# Designing a nanobody against a mycobacterial porin

The target is a porin from Mycobacteriaceae, one of a class of proteins that form channels through membranes; the sequence here may be a single domain of it. The binder is a nanobody, and both chains are numbered sequentially from their first residue.

Target sequence: MGLPNATHQASATAVKNIGAYISLHTDAGSTQITGSDEAAGITRKQTTWNAGAWNSGLGRFVYTGSEVNIPVAAGTIKGGGIWSAVSSGTFAGSDRFAGGDVIVAGTNGSIDVTPTVMG

Starting nanobody: QVQLVESGGGLVQAGGSLRLSCAASGRLSSIYQMGWFRQAPGKERDIVAAIFWSDGATYYADSVKGRFTISRDNAKNTVYLQMNSLKPEDTAVYYCNAIDRKVTMGGLLGSWGQGTQVTVSS

Co-folded model of the target and the binder:
Amino acid sequence: MGLPNATHQASATAVKNIGAYISLHTDAGSTQITGSDEAAGITRKQTTWNAGAWNSGLGRFVYTGSEVNIPVAAGTIKGGGIWSAVSSGTFAGSDRFAGGDVIVAGTNGSIDVTPTVMG
Amino acid sequence: QVQLVESGGGLVQAGGSLRLSCAASGRLSSIYQMGWFRQAPGKERDIVAAIFWSDGATYYADSVKGRFTISRDNAKNTVYLQMNSLKPEDTAVYYCNAIDRKVTMGGLLGSWGQGTQVTVSS
Repeated sequence: MGLPNATHQASATAVKNIGAYISLHTDAGSTQITGSDEAAGITRKQTTWNAGAWNSGLGRFVYTGSEVNIPVAAGTIKGGGIWSAVSSGTFAGSDRFAGGDVIVAGTNGSIDVTPTVMG
Repeated sequence: QVQLVESGGGLVQAGGSLRLSCAASGRLSSIYQMGWFRQAPGKERDIVAAIFWSDGATYYADSVKGRFTISRDNAKNTVYLQMNSLKPEDTAVYYCNAIDRKVTMGGLLGSWGQGTQVTVSS
């Protein structure tokens, strides 16, 4: 039995309310529950969540955040994460990038991230 | 924006070679990185090799260093993956991608094409 749309929205809203600080992550495994794979030397950037909308193709309520630019040193970046604060704070979770891993070379790299939260 | 067509896969014995091609068309001026990913059954899709569009620098996953070579032909807007000394563990569907540093967290993986199968028999 599926969940009503209002229940999906409540779930997404609970996660979205944990925070709006976006990080970059070097591991994409399903066991990433602490955020310890956060890329070294980044500064989390604050997104602004939109009002949210139902996505019938996914069967989920989706919040999309404003795009943020996150400078990052050389490395393989597999996804993004969400935190309650710019440093420390509560880890809300992470997801792989939809288009696959980004390889950053050299000292002036950055990634433009559009974050999403779904319920 | 960018259309990508993978080709060149097939069945090969261990120790053999294959060359994959990825023809790119569309809005090419925004590309930061083109690369090859692979996905074996029950595994996550992982990067294999990449080439940076501005200067042609290359990246290789540790498991393929020394055996695989990524290159591009700017006149044909095509990226190649030369795969030598193939091993059974290289068996996977291989996907090409192009990235402009604008990424989205989460969502469906369905923006990937069909890929090209590489099967390495022992």

The site combines strands and loops. Target residues I103, A105, F97 and V113 offer nonpolar surface, while R60, E67, K78, D95, R96 and D112 supply charge. In the starting design, CDR3 of the binder did most of the work: V103 and M105 packed against nonpolar target residues and paired backbone to backbone with the strand around D112 to T114, and K102 formed salt bridges with E67 and D112. Binder residue F52, in CDR2, lay against I103 and A105.

The structures and the binding changes described here were all computed by a model; none was measured in an experiment.

## 1. F52D

The first mutant carried one change in CDR2, F52D. It was predicted to impair binding severely, so the starting design remained the incumbent. F52 had packed on target residues I103 and A105. The model could not place the mutant reliably, so its new contacts are unknown. A likely reason is that aspartate put a negative charge where the target offers nonpolar side chains.

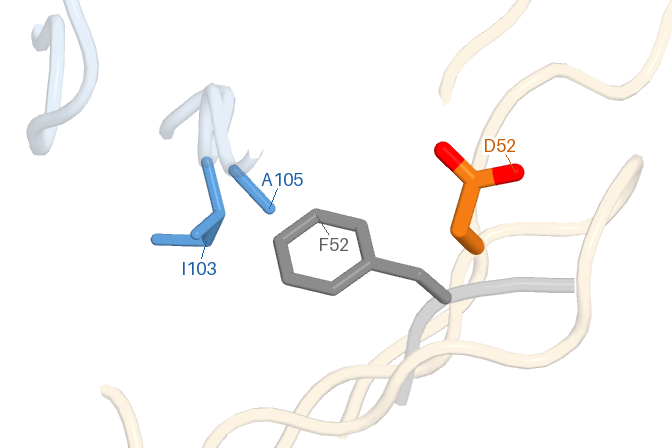
F52D beside target residues I103 and A105, with the old side chain in gray, the new one in orange and the target in blue. In every panel, a dashed line is a polar contact in that particular model; the description keeps to bonds found in a majority of the models.

## 2. F52I, K102L, V103L and L108Y

This mutant combined F52I in CDR2 with K102L, V103L and L108Y in CDR3. Binding was predicted to weaken greatly, and the incumbent stayed. K102 had held salt bridges with target E67 and D112, V103 had packed on F97, I111 and V113, and L108 had rested on L58. No trustworthy pose came back. Uncharged leucine cannot replace lysine's salt bridges, which may have contributed, but the four changes cannot be separated.

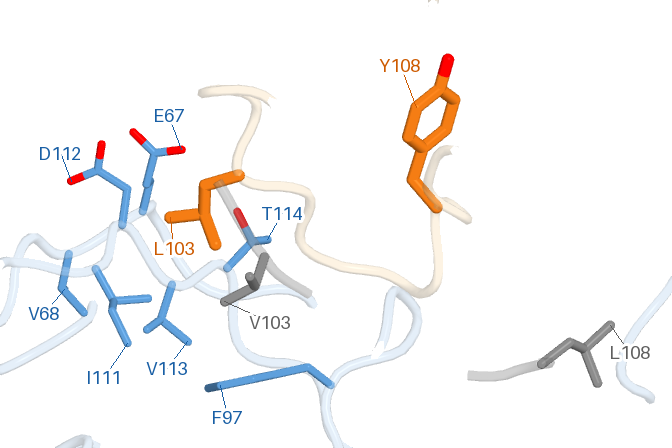
V103L and L108Y laid onto the earlier design's pose, near target residues E67, V68, F97, I111, D112, V113 and T114.

## 3. K102N and G107I

Two CDR3 changes came together here, K102N and G107I. The pair was predicted to diminish binding by a wide margin, leaving the incumbent in place. K102 had bridged the acidic target residues E67 and D112, whereas G107 had only grazed M118. The mutant's own contacts could not be modelled with confidence. Asparagine is polar but uncharged, so losing those salt bridges is a plausible cause, though G107I may share the blame.

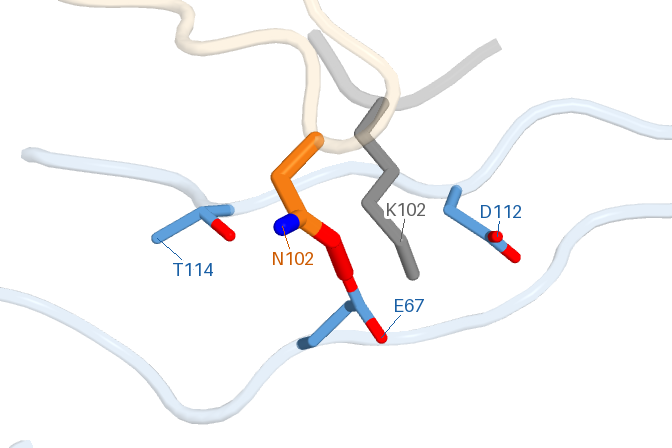
K102N near target residues E67, D112 and T114.

## 4. L108V and S111V

L108V and S111V, both in CDR3, made up the next mutant. The model predicted much weaker binding, and the incumbent held. L108 had packed on target L58, and S111 had just brushed A98. With no dependable pose for the mutant, the contacts do not explain so large a drop. Valine is smaller than leucine and might reach L58 less well, but that is only a guess.

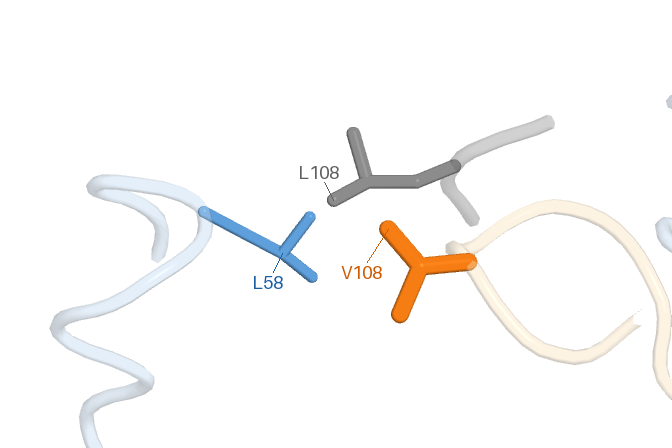
L108V near target residue L58.

## 5. L108E

A single change, L108E, returned to the same CDR3 position. It was predicted to boost binding strongly and became the new incumbent. The old leucine had packed on target L58; the new glutamate formed a salt bridge with R60. Binder residue L109 now packed on L58, and G107 gained backbone pairing with R96. The opposite charges of glutamate and arginine probably account for much of the gain.

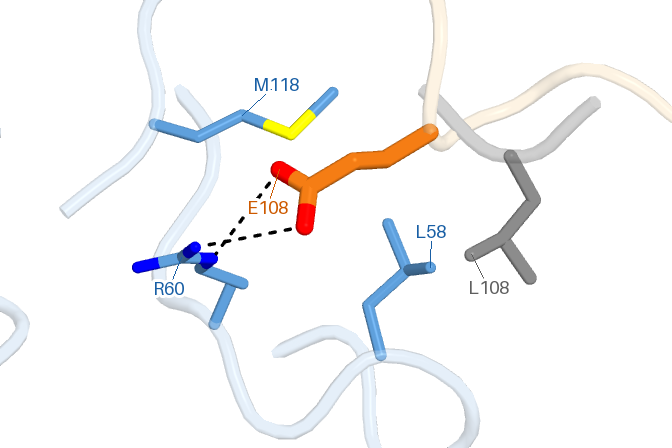
L108E near target residues L58, R60 and M118.

## 6. Q33F, T104N, G106K and L109V

This mutant joined Q33F in CDR1 to T104N, G106K and L109V in CDR3. Its binding was predicted to be far weaker, so the L108E design stayed the incumbent. The Q33 side chain had hydrogen-bonded to the backbone of target D101 and I103, T104 and G106 had paired through their backbones with A98 and R96, and L109 had packed on L58 and M118. The mutant's pose was too uncertain to read. Phenylalanine's side chain cannot make glutamine's hydrogen bonds, which may be part of the story.

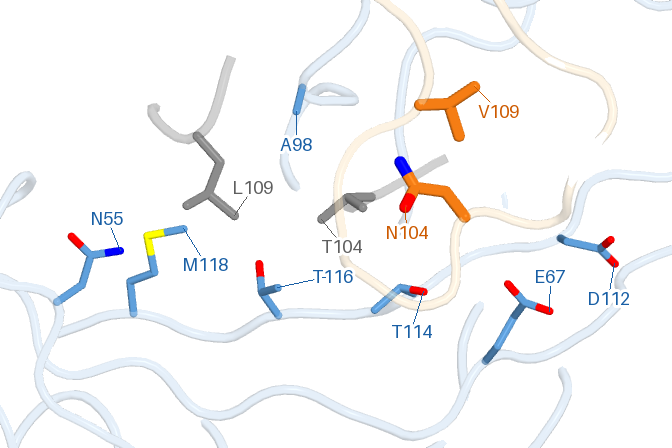
L109V and T104N laid onto the earlier design's pose, near target residues N55, E67, A98, D112, T114, T116 and M118.

## 7. I99T and T104I

I99T and T104I changed two more CDR3 positions. Together they were predicted to improve binding plainly, and the mutant became the incumbent. At position 99, packing on target V102 shrank to a slight touch. At position 104, the backbone pairing with A98 survived and the new isoleucine also packed on A98. Binder M105 shifted too, losing F97 and V113 but gaining G81 and D95. The added nonpolar contact at A98 may have helped, but the pair was not tested apart.

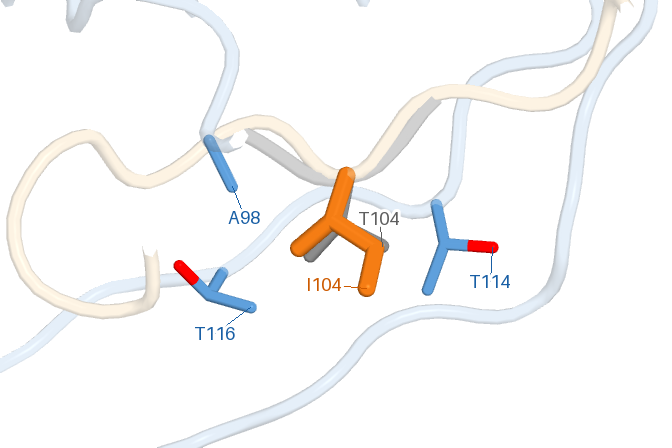
T104I near target residues A98, T114 and T116.

## 8. F52L and D100T

The next mutant paired F52L in CDR2 with D100T in CDR3. Predicted binding was essentially unchanged, and the incumbent was kept. Where F52 had packed on target I103 and A105, L52 made only light contact; position 100 had no steady target contact before or after. Binder Y32 gained packing on V102 and I103, which may have offset the loss. Leucine is smaller than phenylalanine but still nonpolar, so it suits this patch better than a charge would.

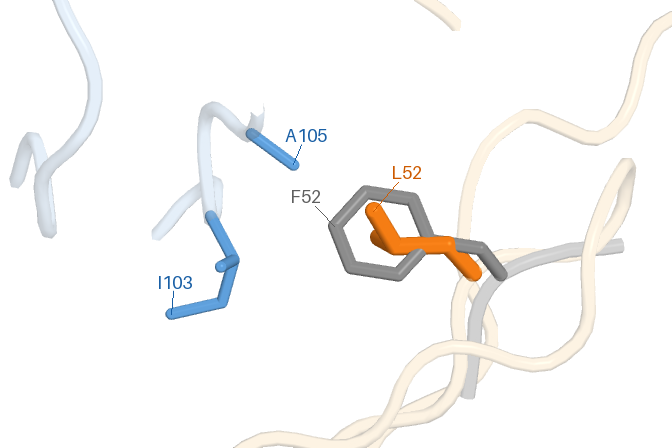
F52L near target residues I103 and A105.

## 9. M34V, F52L, D100T and G107S

F52L and D100T appeared again, now with M34V in CDR1 and G107S in CDR3. This mutant was predicted to strengthen binding plainly, and it became the incumbent. S107 kept the glycine's backbone hydrogen bonds to target D95 and R96, while its side chain added a hydrogen bond to D95 and packing on R96. Position 34 had no steady target contact either way. Since F52L and D100T alone had changed little, the gain seems to come with the other two changes; S107's small polar side chain is the likelier source.

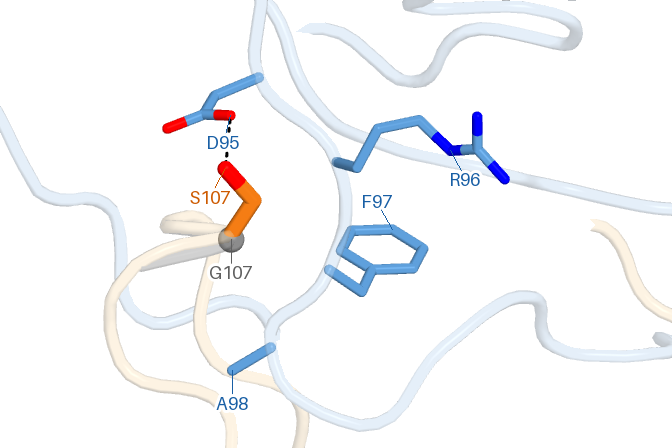
G107S near target residues D95, R96, F97 and A98.

## 10. T99Y

T99Y altered one CDR3 residue. It was predicted to leave binding about as it was, so the incumbent stayed. T99 had packed on target G99, while Y99 packed on V102 instead. Meanwhile, binder Y32 lost its contacts with V102 and I103, including a hydrogen bond to the I103 backbone, and Q33 gained packing on I103. The new aromatic contact may simply have been offset by the losses at Y32.

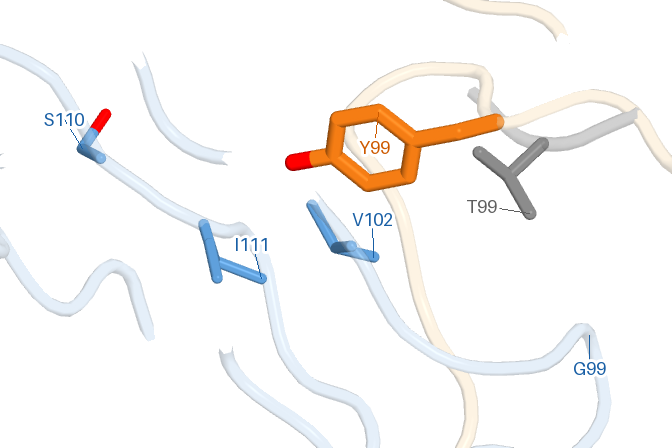
T99Y near target residues G99, V102, S110 and I111.

## 11. T99N

The same position changed again, this time as T99N. No clear change in binding was predicted, and the incumbent remained. The asparagine side chain hydrogen-bonded to the backbone of target D101 in place of threonine's packing on G99, and binder I104 regained packing on A98. One modest contact seems to have replaced another.

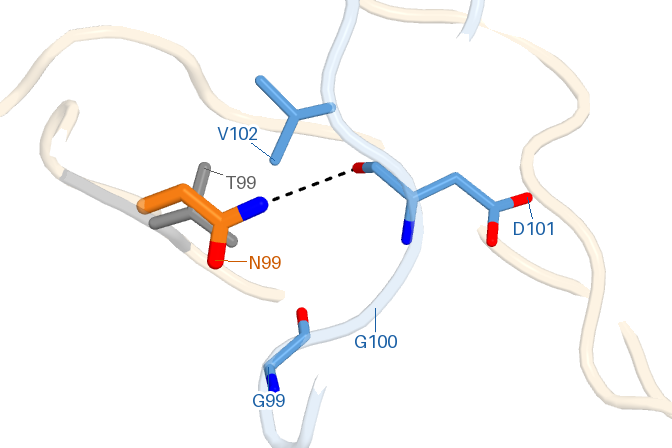
T99N near target residues G99, G100, D101 and V102.

## 12. Y59A and S107I

Y59A in CDR2 was combined with S107I in CDR3. The mutant was predicted to impair binding severely, and the incumbent held. A59 still packed on target I103, as Y59 had. I107 gave up the contacts with D95 and R96 and packed on L58, V62 and T116 instead. Isoleucine's side chain cannot hydrogen-bond to D95, which may explain part of the loss, although Y59A was also present.

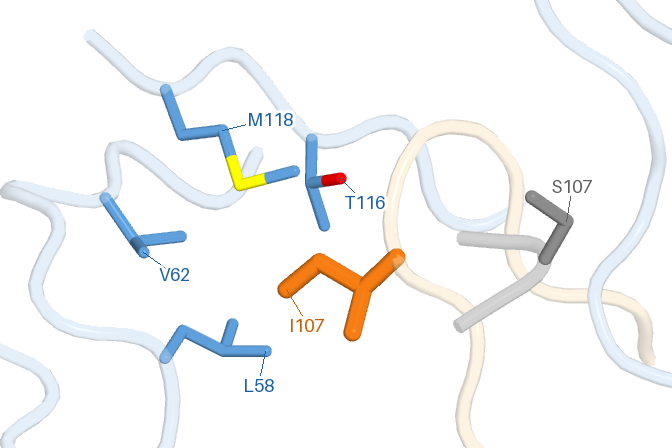
S107I near target residues L58, V62, T116 and M118, with the old binder laid onto the new pose.

## 13. S107Y and L109T

Here S107Y and L109T sat two residues apart in CDR3. A large drop in binding was predicted, with no change of incumbent. Y107 packed on target L58, T116 and M118 but lost the contacts with D95 and R96. T109 kept none of L109's packing on those same three nonpolar or partly nonpolar residues, and binder E108 lost its salt bridge with R60. The bulky tyrosine may have displaced its neighbors, but L109T could be equally responsible.

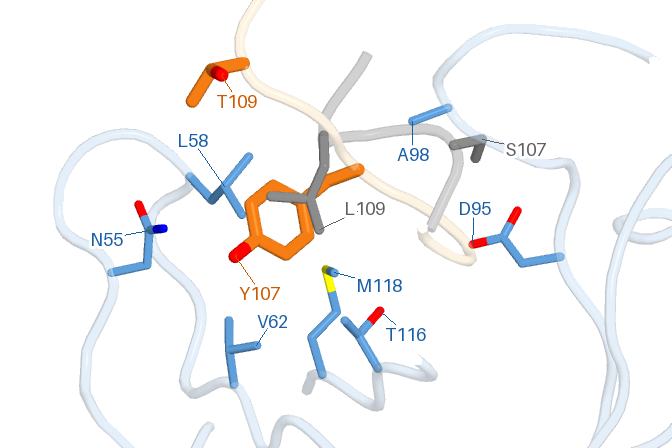
S107Y and L109T near target residues N55, L58, V62, D95, A98, T116 and M118.

## 14. Y32K, M105Y, G106V and S107D

This mutant brought together Y32K in CDR1 and M105Y, G106V and S107D in CDR3. Binding was predicted to be greatly weakened, so the incumbent stayed. Y32 had packed on target V102 and I103, M105 on a group including I82 and P115, and S107 had bonded to D95. The modelled pose was not reliable. S107D would put a negative charge near acidic D95, one plausible problem among four changes.

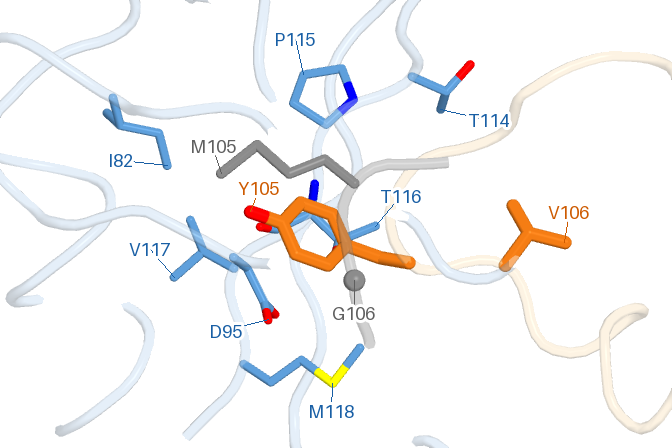
M105Y and G106V laid onto the earlier design's pose, near target residues I82, D95, T114, P115, T116, V117 and M118.

## 15. Y32L, A50I, Y59T and S107F

Y32L in CDR1, A50I and Y59T in CDR2, and S107F in CDR3 were made together. They were predicted to diminish binding heavily, and the incumbent was unchanged. Y32 and Y59 had both packed on target I103, A50 had barely met it, and S107 had held D95 and R96. Again the model settled on no clear pose. Phenylalanine's side chain cannot hydrogen-bond to D95 as serine's did, but the other changes may matter as much.

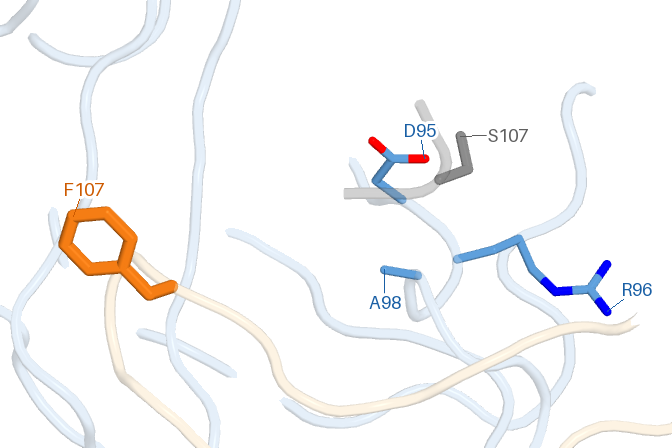
S107F laid onto the earlier design's pose, near target residues D95, R96 and A98.

## The final design

The best design overall was the mutant with M34V, F52L, D100T and G107S, built on L108E, I99T and T104I. Its binding was predicted to be far stronger than the starting design's, with a confidently modelled interface.

Final nanobody: QVQLVESGGGLVQAGGSLRLSCAASGRLSSIYQVGWFRQAPGKERDIVAAILWSDGATYYADSVKGRFTISRDNAKNTVYLQMNSLKPEDTAVYYCNATTRKVIMGSELGSWGQGTQVTVSS

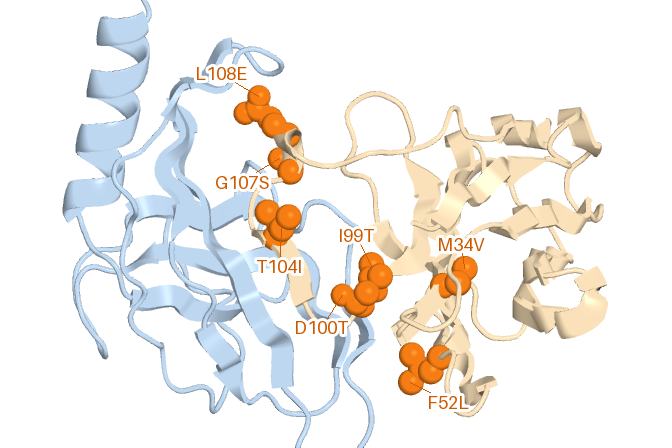
The whole final complex, with the target in pale blue, the binder in pale orange and the side chains that differ from the start as orange spheres.

## What this target wants from a binder

The predictions favor a CDR3 that pairs with the target's strands through its backbone and matches their charges. The clearest lesson is at position 108: glutamate, facing target R60, was predicted to be far better than leucine, and this change was tested alone. Position 102 appears to want a positive charge facing E67 and D112, since both mutants that lost the lysine fared badly, though always alongside other changes.

Position 107 seems to suit a small polar side chain such as serine, beside D95 and R96. Isoleucine, tyrosine, phenylalanine and aspartate all appeared there in much weaker mutants, but never alone. Nonpolar side chains look useful at 103, 105 and 109, and isoleucine at 104 is promising, though its benefit was never separated from that of I99T.

In CDR2, position 52 should avoid a negative charge against I103 and A105; leucine was tolerated. In CDR1, Y32 and Q33 contact the stretch from D101 to I103 and are best kept, although their replacements were tested only in groups. Position 99 is forgiving: threonine, tyrosine and asparagine were predicted to perform about equally.